Client: The site on 6,7-dimethyl-8-ribityllumazine synthase from Leuconostoc mesenteroides subsp. mesenteroides mixes oily leucines, isoleucines and phenylalanines with serines and charged side chains. How can a binder cover the nonpolar surface without stranding polar groups away from water? I have a 90-residue minibinder to start from.

The target sequence: MIYKAKLIDQTNKKIAIVASKFNDLIVKQLISGAQESLEMHGIDESNIDIIWVPGALEIPMVAKRIAQVQKYDGIVTLGAVIKGDTDHYDLVINGVANGISQISLSTDVPIVFGVLTTDTLEQAQQRSGAKSGNKGAEVALSLLELINIFEQIKSI

The starting binder: MIEELEKIKKELFELVVGDFSKKERKRRLKKLAKELKRTVKKHPKAVEAINSILEKIKKFKIPARLQNLAFLLFVITNLMLQRAYKKAAQ

This is the structural model for those sequences.
């Protein structure tokens, strides 16, 4: 609980986390890191919604619909795609990254790419649980920066 | 400007999804950040954002953080492209 960190009023921001169920133990760790980072920066727990999708390929479609609802100030996408677990690793990675890229061009809602793309499960574990190595925590911070960037250059 | 931004966007996309050594990713990211900054030099707020990211590129040793910084630059490039296309359509 980070109730003392709420002295800076940032609780009016609403964040969606779109998370892939594939490799769900890794992704749960990514979610935990993202939530912790958001809460430490003043975003109230009640303003963080978690939307699970079956696999990484479903992330862009759902993230686009979430952006279109105009409820959220930002979207964190989280997943883990491990090369040894799928016969179509490159197809999945390109599909997800291209999909999120297209949303970045078509919406005013900042979206960050938090899908781990690793060769092994051990590499994904290393990037989803260590204090300095949780990609979920890092992309959540990047989202807060991107929200600020959108506000700064929106009128350009 | 549009042609330069499209080139930068393509190279940043490769850094977001590709498999690169930490040293190579950092080197290419610094180069692209500087190219992007020069390309959008007439937009002070964009330059400020890129400078902030460039400072983080110099400090970070963790590969996952460099990938995230590549994505932030990729988004900035997309925003500048979007605005450039809109201006050209006027």
């Amino acid at each position: 609980m980070i109730y003392k960190a709420k002295l800076i009023d940032q609780t009016n921001k609403k964040i969606a986390i779109v998370a892939s169920k594939f490799n769900d133990l890794i992704v749960k760790q990514l979610i935990s890191g993202a939530q912790e980072s958001l809460e430490m920066h003043g975003i109230d727990e009640s303003n963080i919604d978690i939307i699970w999708v079956p696999g990484a390929l479903e992330i862009p479609m759902v993230a686009k619909r979430i952006a279109q609802v105009q409820k959220y100030d930002g979207i964190v996408t989280l997943g883990a795609v491990i090369k040894g677990d799928t016969d179509h690793y490159d197809l999945v990675i390109n599909g997800v990254a291209n999909g999120i890229s297209q949303i970045s061009l078509s919406t005013d809602v900042p979206i960050v790419f938090g899908v781990l793309t690793t060769d092994t499960l051990e590499q994904a574990q290393q990037r989803s649980g260590a204090k300095s190595g949780n990609k979920g925590a890092e992309v959540a911070l990047s989202l807060l920066e991107l929200i600020n960037i959108f506000e700064q250059i929106k009128s350009i | 400007m549009i042609e330069e931004l499209e080139k930068i966007k393509k190279e940043l996309f490769e850094l977001v999804v590709g498999d690169f050594s930490k040293k190579e990713r950092k080197r290419r990211l610094k180069k692209l950040a500087k190219e992007l900054k020069r390309t959008v030099k007439k937009h002070p707020k964009a330059v400020e954002a890129i400078n902030s990211i460039l400072e983080k590129i110099k400090k970070f040793k963790i590969p996952a953080r460099l990938q995230n910084l590549a994505f932030l630059l990729f988004v900035i490039t997309n925003l500048m492209l979007q605005r450039a296309y809109k201006k050209a359509a006027q």

Consultant: Every structure and outcome here is a computational prediction, and none comes from an assay. Mutations always belong to the binder, and any residue I number above 90 belongs to the target.

The binder's fourth helix supplies most of the starting interface. F71 lies against the target's strand residues V112 and F113, while L72, V75, I76 and L79 cover a target helix bearing L146, I149, F150 and I153. Binder K56 and R65 form salt bridges with target E145 and E138, respectively.

Client: What does K45Y/L79D do?

Consultant: Predicted binding is reduced. In the starting design, K45 on the third helix rests against target Q152, and L79 meets F150 and I153. The candidate has no reliable pose, so its new contacts are unknown. Putting a charged aspartate against that oily patch is a plausible cost, though the tyrosine could contribute.

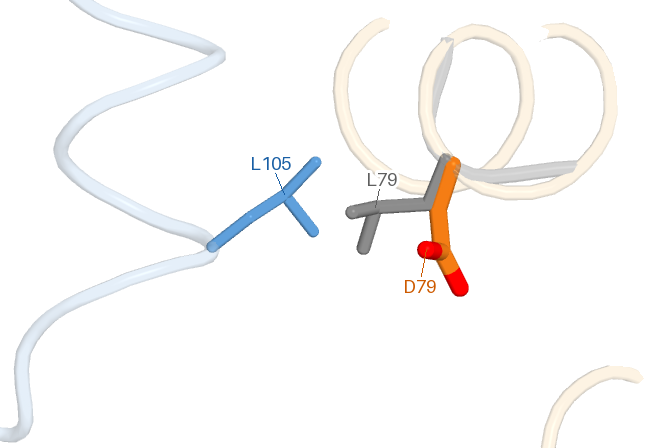
L79D near target L105, with the old binder laid onto the new pose, the old side chain gray, the new one orange and the target's residues blue. Dashes in these pictures mark polar contacts in a single prediction; the discussion ignores those that don't recur across predictions.

Client: And K45P/I62W/F71K?

Consultant: It underperforms the starting design in silico, and its placement is uncertain. Lysine replaces the ring that covers target V112 and F113, proline may disturb the third helix, and tryptophan enlarges a loop residue that only grazes target S132. Any of these could be responsible.

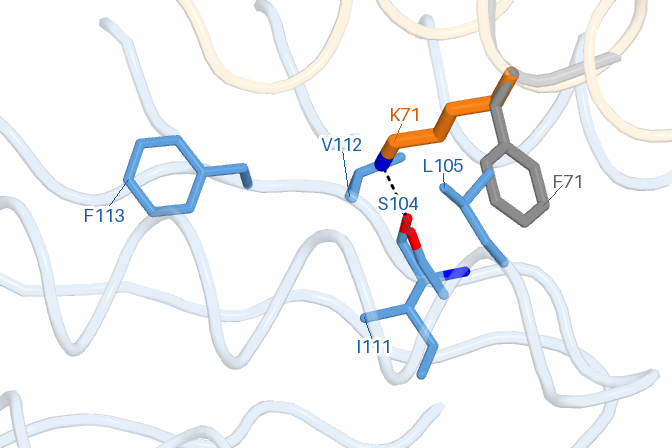
F71K with target S104, L105, V112 and F113, the old binder superimposed on the new pose.

Client: How does L72H/F74N fare?

Consultant: The pair is predicted to be harmful. Binder L72 originally sits against target S142 and L146, and F74 against S101. No dependable arrangement emerges, but both replacements are more polar, so I suspect a loss of nonpolar packing along the fourth helix.

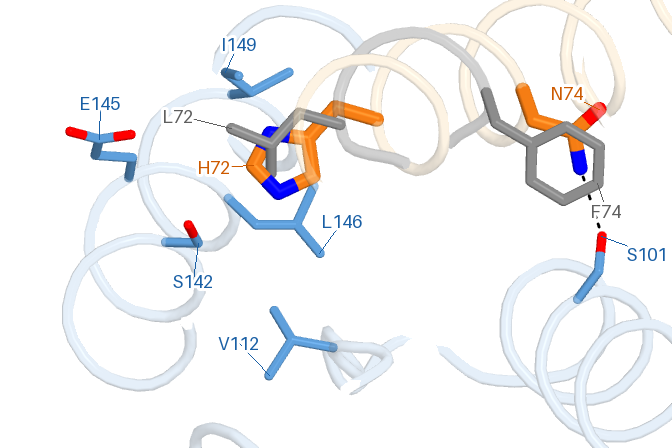
L72H/F74N with target S101, S142, L146 and I149.

Client: What about K45L/L72I?

Consultant: Predicted binding is essentially unchanged, and the starting design stays. Isoleucine keeps leucine's size and oily character, which may suit the surface around target S142 and L146. The pose is too uncertain to show that, or whether L45 reaches target Q152 as the lysine does.

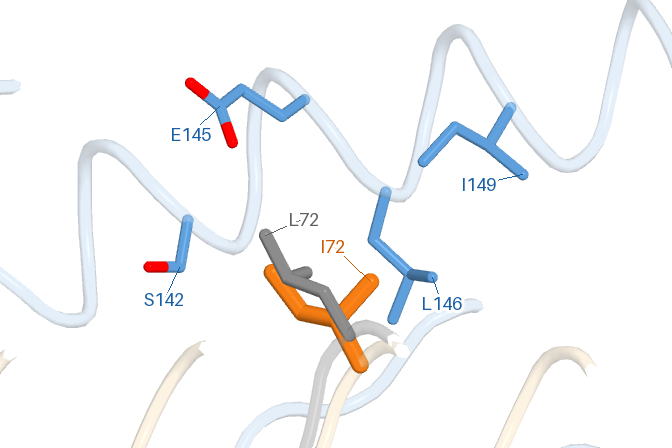
L72I with target S142, E145, L146 and I149.

Client: What happens with A49V/F71Y/I76W/N78T?

Consultant: The modelled interaction gets weaker. Binder A49 and I76 both lean on target I149, so enlarging them together may cause crowding. Tyrosine adds a hydroxyl to the ring facing the target strand, and threonine alters the residue beside target L105. Without a trustworthy pose, these remain possibilities.

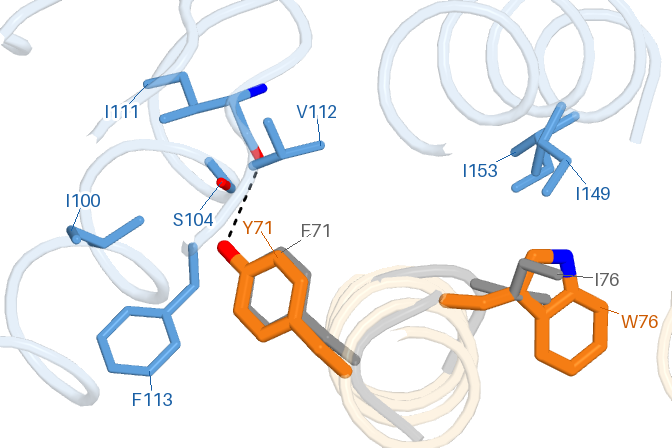
F71Y/I76W with target V112, F113, I149 and I153.

Client: And A46W/I62H?

Consultant: This is predicted to be harmless, but it offers no clear gain and is not kept. On the third helix, W46 settles against target I153 and I156, which alanine only brushes, while H62 stays marginal. Elsewhere, binder S52 gains a hydrogen bond to E145, but H43 loses I156, K45 loses Q152 and V75 loses L146. The gains and losses may cancel.

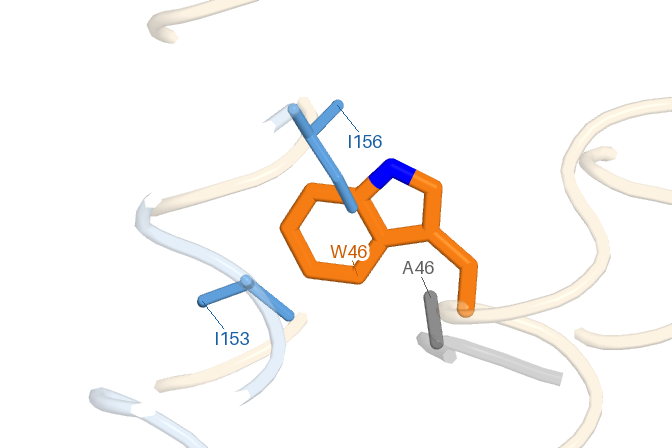
A46W with target I153 and I156.

Client: What comes of N68L/F71E/L72T/M80S?

Consultant: It is a poorer predicted binder than the start, with no well-defined placement. Leucine lacks the amide of N68, a residue that hydrogen-bonds to target K135. The other mutations make the fourth helix more polar where it faces V112, F113 and L146 and skims I153, probably leaving that oily surface less well covered.

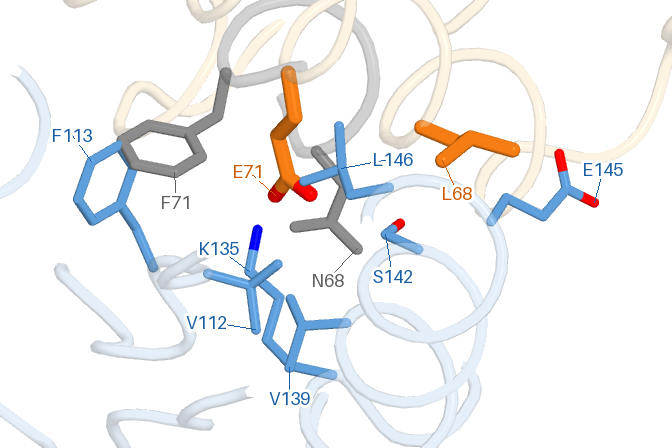
F71E/N68L with target V112, F113, K135 and S142.

Client: How about R65K/N68K/F71R?

Consultant: Predicted binding is reduced, and the new contacts cannot be assigned. Lysine could in principle preserve R65's salt bridge to target E138. However, K68 puts a positive charge where asparagine meets target K135, and R71 puts another where phenylalanine meets V112 and F113. Repulsion and charge burial are reasonable suspects.

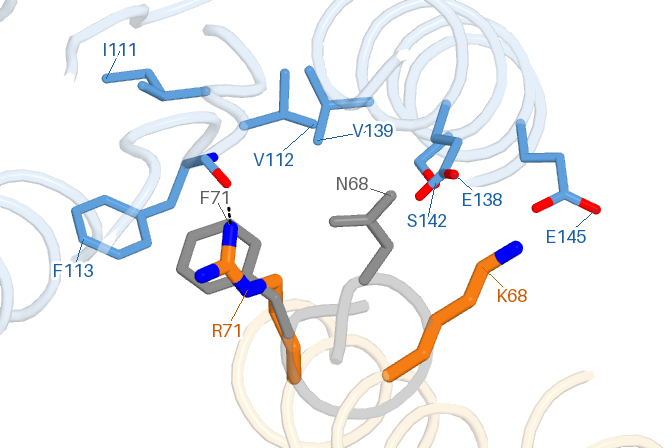
F71R/N68K with target V112, F113, E138 and S142.

Client: What does F13T/A64D give?

Consultant: It underperforms in silico. F13, on the binder's first helix, lies across target A97 and N98, and threonine offers much less surface. A64 sits at the fringe of target K135 and E138, where aspartate could meet attraction or repulsion. The pose is unresolved, so I cannot say which effect matters.

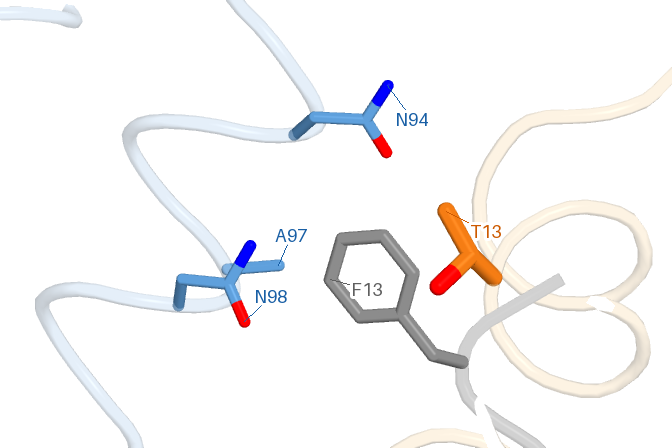
F13T with target N94, A97 and N98.

Client: And K9S/A46M/N68Y/F74L?

Consultant: The combination is predicted to be harmful. Binder K9 and A46 make only glancing contacts at the start, whereas N68 hydrogen-bonds to target K135 and F74 rests on S101. A bulky tyrosine or the loss of the F74 ring may spoil that fit, but there is no reliable geometry to confirm it.

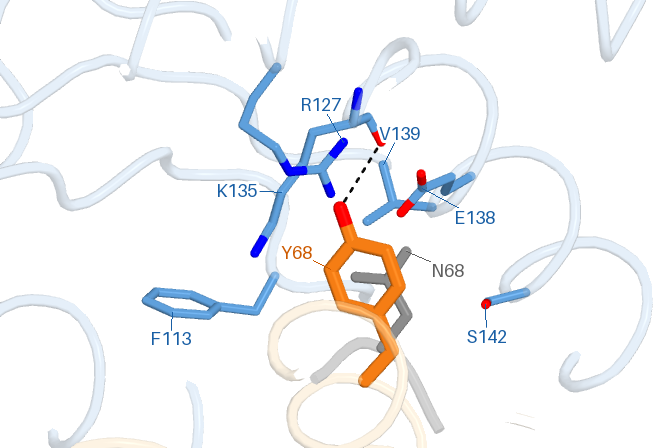
N68Y with target F113, K135, E138 and V139.

Client: What about A64N/R65P/F71I/N78I?

Consultant: The modelled interaction gets weaker, and the starting design remains the best design so far. Proline cannot form R65's salt bridge with target E138, and isoleucine, though oily, lacks the flat ring that F71 lays against F113. With the placement in doubt and positions 64 and 78 also changed, no single cause stands out.

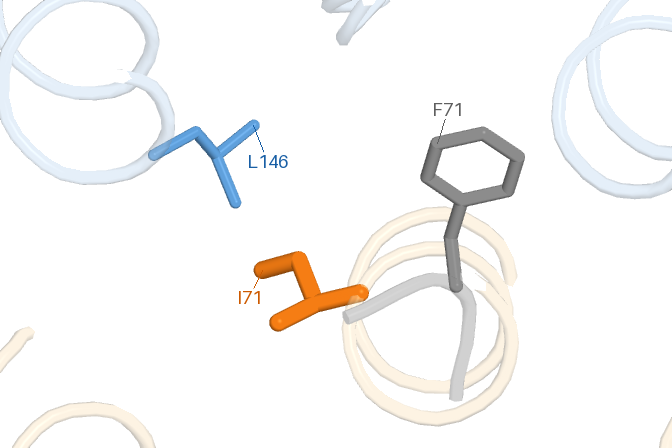
F71I with target L146, the old binder overlaid on the new pose.

Client: How does E48K/R65E/V75I fare?

Consultant: Predicted binding is greatly improved, and this becomes the best design so far. The binder shifts on the target. Where V75 meets target L146 and F150, I75 lies against S101, S104 and L105. On the first helix, F13 trades N98 for I93 and N94, and V17 gains a backbone hydrogen bond to T117.

Position 65 gives up its salt bridge to E138 and makes a backbone hydrogen bond to S142, although its new negative charge lies close to target E145. K48 only brushes Q152. I infer that the new seating outweighs the electrostatic cost, but no mutation can be credited alone.

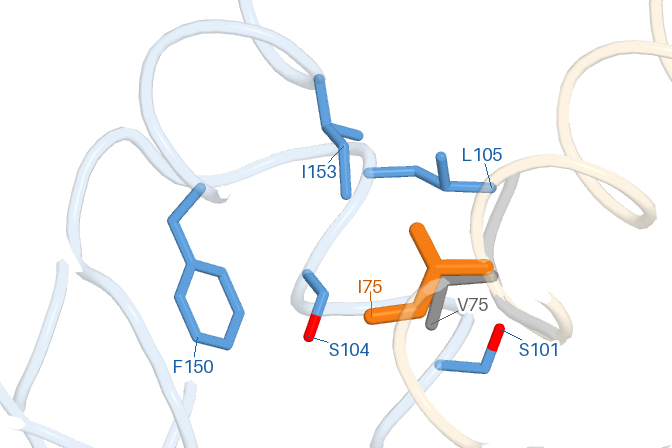
V75I with target S101, S104, L105, F150 and I153, the old binder laid onto the new pose.

Client: From that design, what does V17T/L54I/K58A/N68Q do?

Consultant: It is a better predicted binder, and all four mutations carry forward. In the shifted pose, binder N68 touches target V112 and hydrogen-bonds to the backbone of F113. The longer Q68 keeps that bond and nestles against F113 and S142, which may make a snugger fit.

T17 retains valine's contacts with target I93 and T117, while binder K56 loses a hydrogen bond to E145's backbone. I54 and A58 make no lasting contact, though they could act through the binder's own fold.

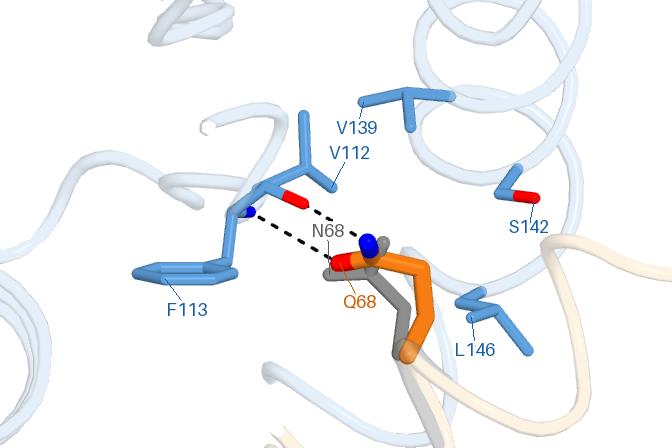
N68Q with target V112, F113, V139 and S142.

Client: And K56A/R83K?

Consultant: Predicted binding is slightly reduced, so the candidate is set aside. K56 lays its long side chain against target L146, whereas alanine scarcely reaches I149. Near the end of the fourth helix, K83 still touches target I156 but lacks arginine's hydrogen bond to its backbone. New contacts, including binder F60 against E145 and L146, apparently fall short of compensating.

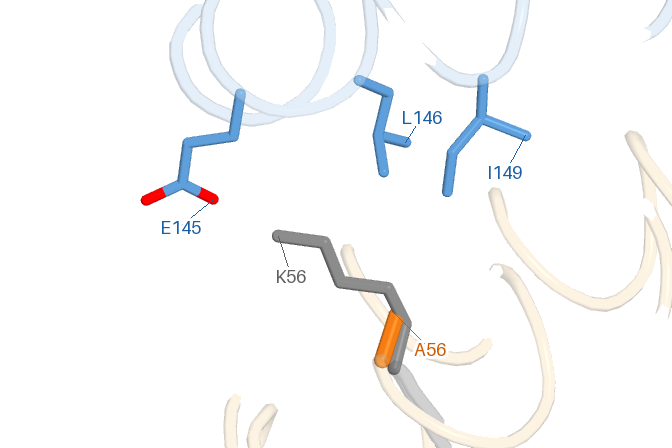
K56A with target E145, L146 and I149.

Client: What happens with H43N/R83K/K87E?

Consultant: It underperforms the best design so far in silico. Position 83 loses its hydrogen bond and now only grazes target I156, as does loop residue N43. Position 87 has no persistent contact before or after. A looser hold on I156 may matter, but binder K45, K56 and A64 gain contacts, so the explanation is incomplete.

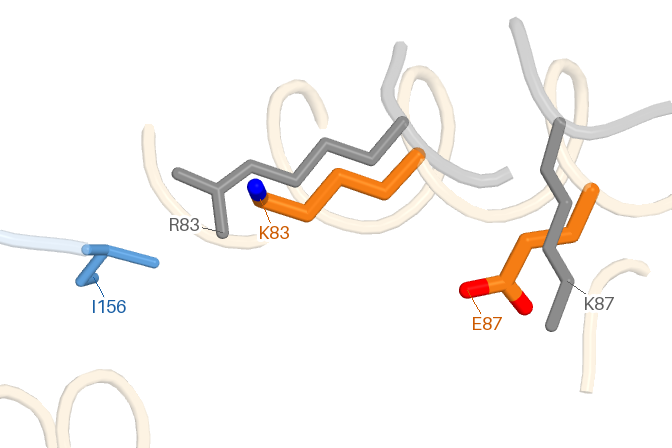
R83K/K87E with target I156.

Client: How about R25Y/R83K?

Consultant: The modelled interaction gets slightly stronger, and both mutations are kept. Position 25, on the second helix, has no steady target partner as either residue. K83 stays against target I156 without the hydrogen bond. Binder K56 moves from L146 to I149, K45 gains S155 and F60 gains E145, while I62 loses L141 and A64 loses its backbone hydrogen bond to E138.

These exchanges do not clearly explain the small gain. R83K also appears in two poorer candidates, so lysine cannot be called helpful in itself.

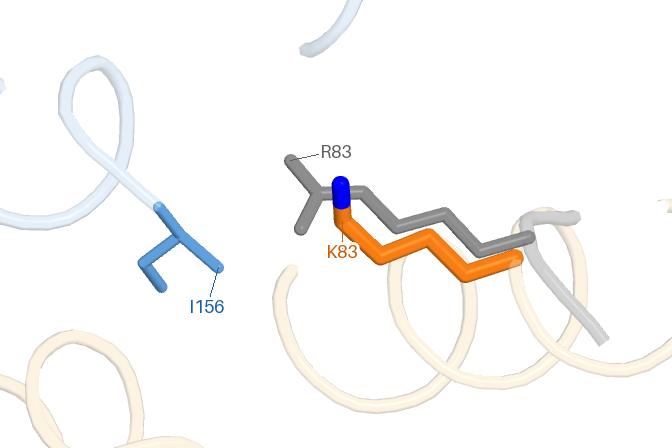
R83K with target I156.

Client: Which design is best overall?

Consultant: The one carrying V17T/R25Y/E48K/L54I/K58A/R65E/N68Q/V75I/R83K. It is a far better predicted binder than the start, and its interface is modelled with confidence.

Its sequence: MIEELEKIKKELFELVTGDFSKKEYKRRLKKLAKELKRTVKKHPKAVKAINSIIEKIAKFKIPAELQQLAFLLFIITNLMLQKAYKKAAQ

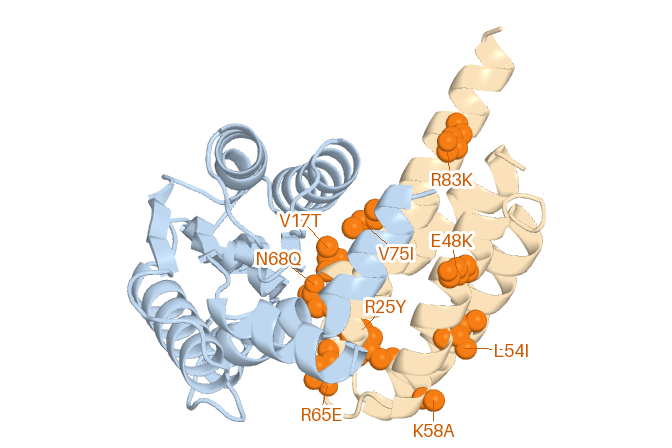
The whole final complex, with the target pale blue, the binder pale orange and side chains that differ from the start as orange spheres.

Client: So what does this target want from a binder?

Consultant: The predictions favor a fourth helix with a largely nonpolar face. Binder F71 covers target I100, S101 and F113; L69 and L72 meet L146; I75 and L79 meet L105; and I76 reaches I153 and I156. On the flanks, the first helix places aromatic F13 against I93, N94 and A97, and the third brings I53 and the long side chain of K56 to I149.

They also favor polar groups that have partners: binder Q68 with the backbone of target F113, Q67 with K135, N78 with S101, and T17 in a backbone hydrogen bond with T117. Overall seating appears to matter more than keeping the starting salt bridge at position 65.

They argue against charge at 71 or 79, polar replacements at 13, 72 or 74, and proline in the contacting helices. Every candidate that replaces F71 is a poorer predicted binder, even with tyrosine or isoleucine, so phenylalanine is the favored choice there. These cautions all come from combined mutations of the starting design, which leaves each position's individual share uncertain.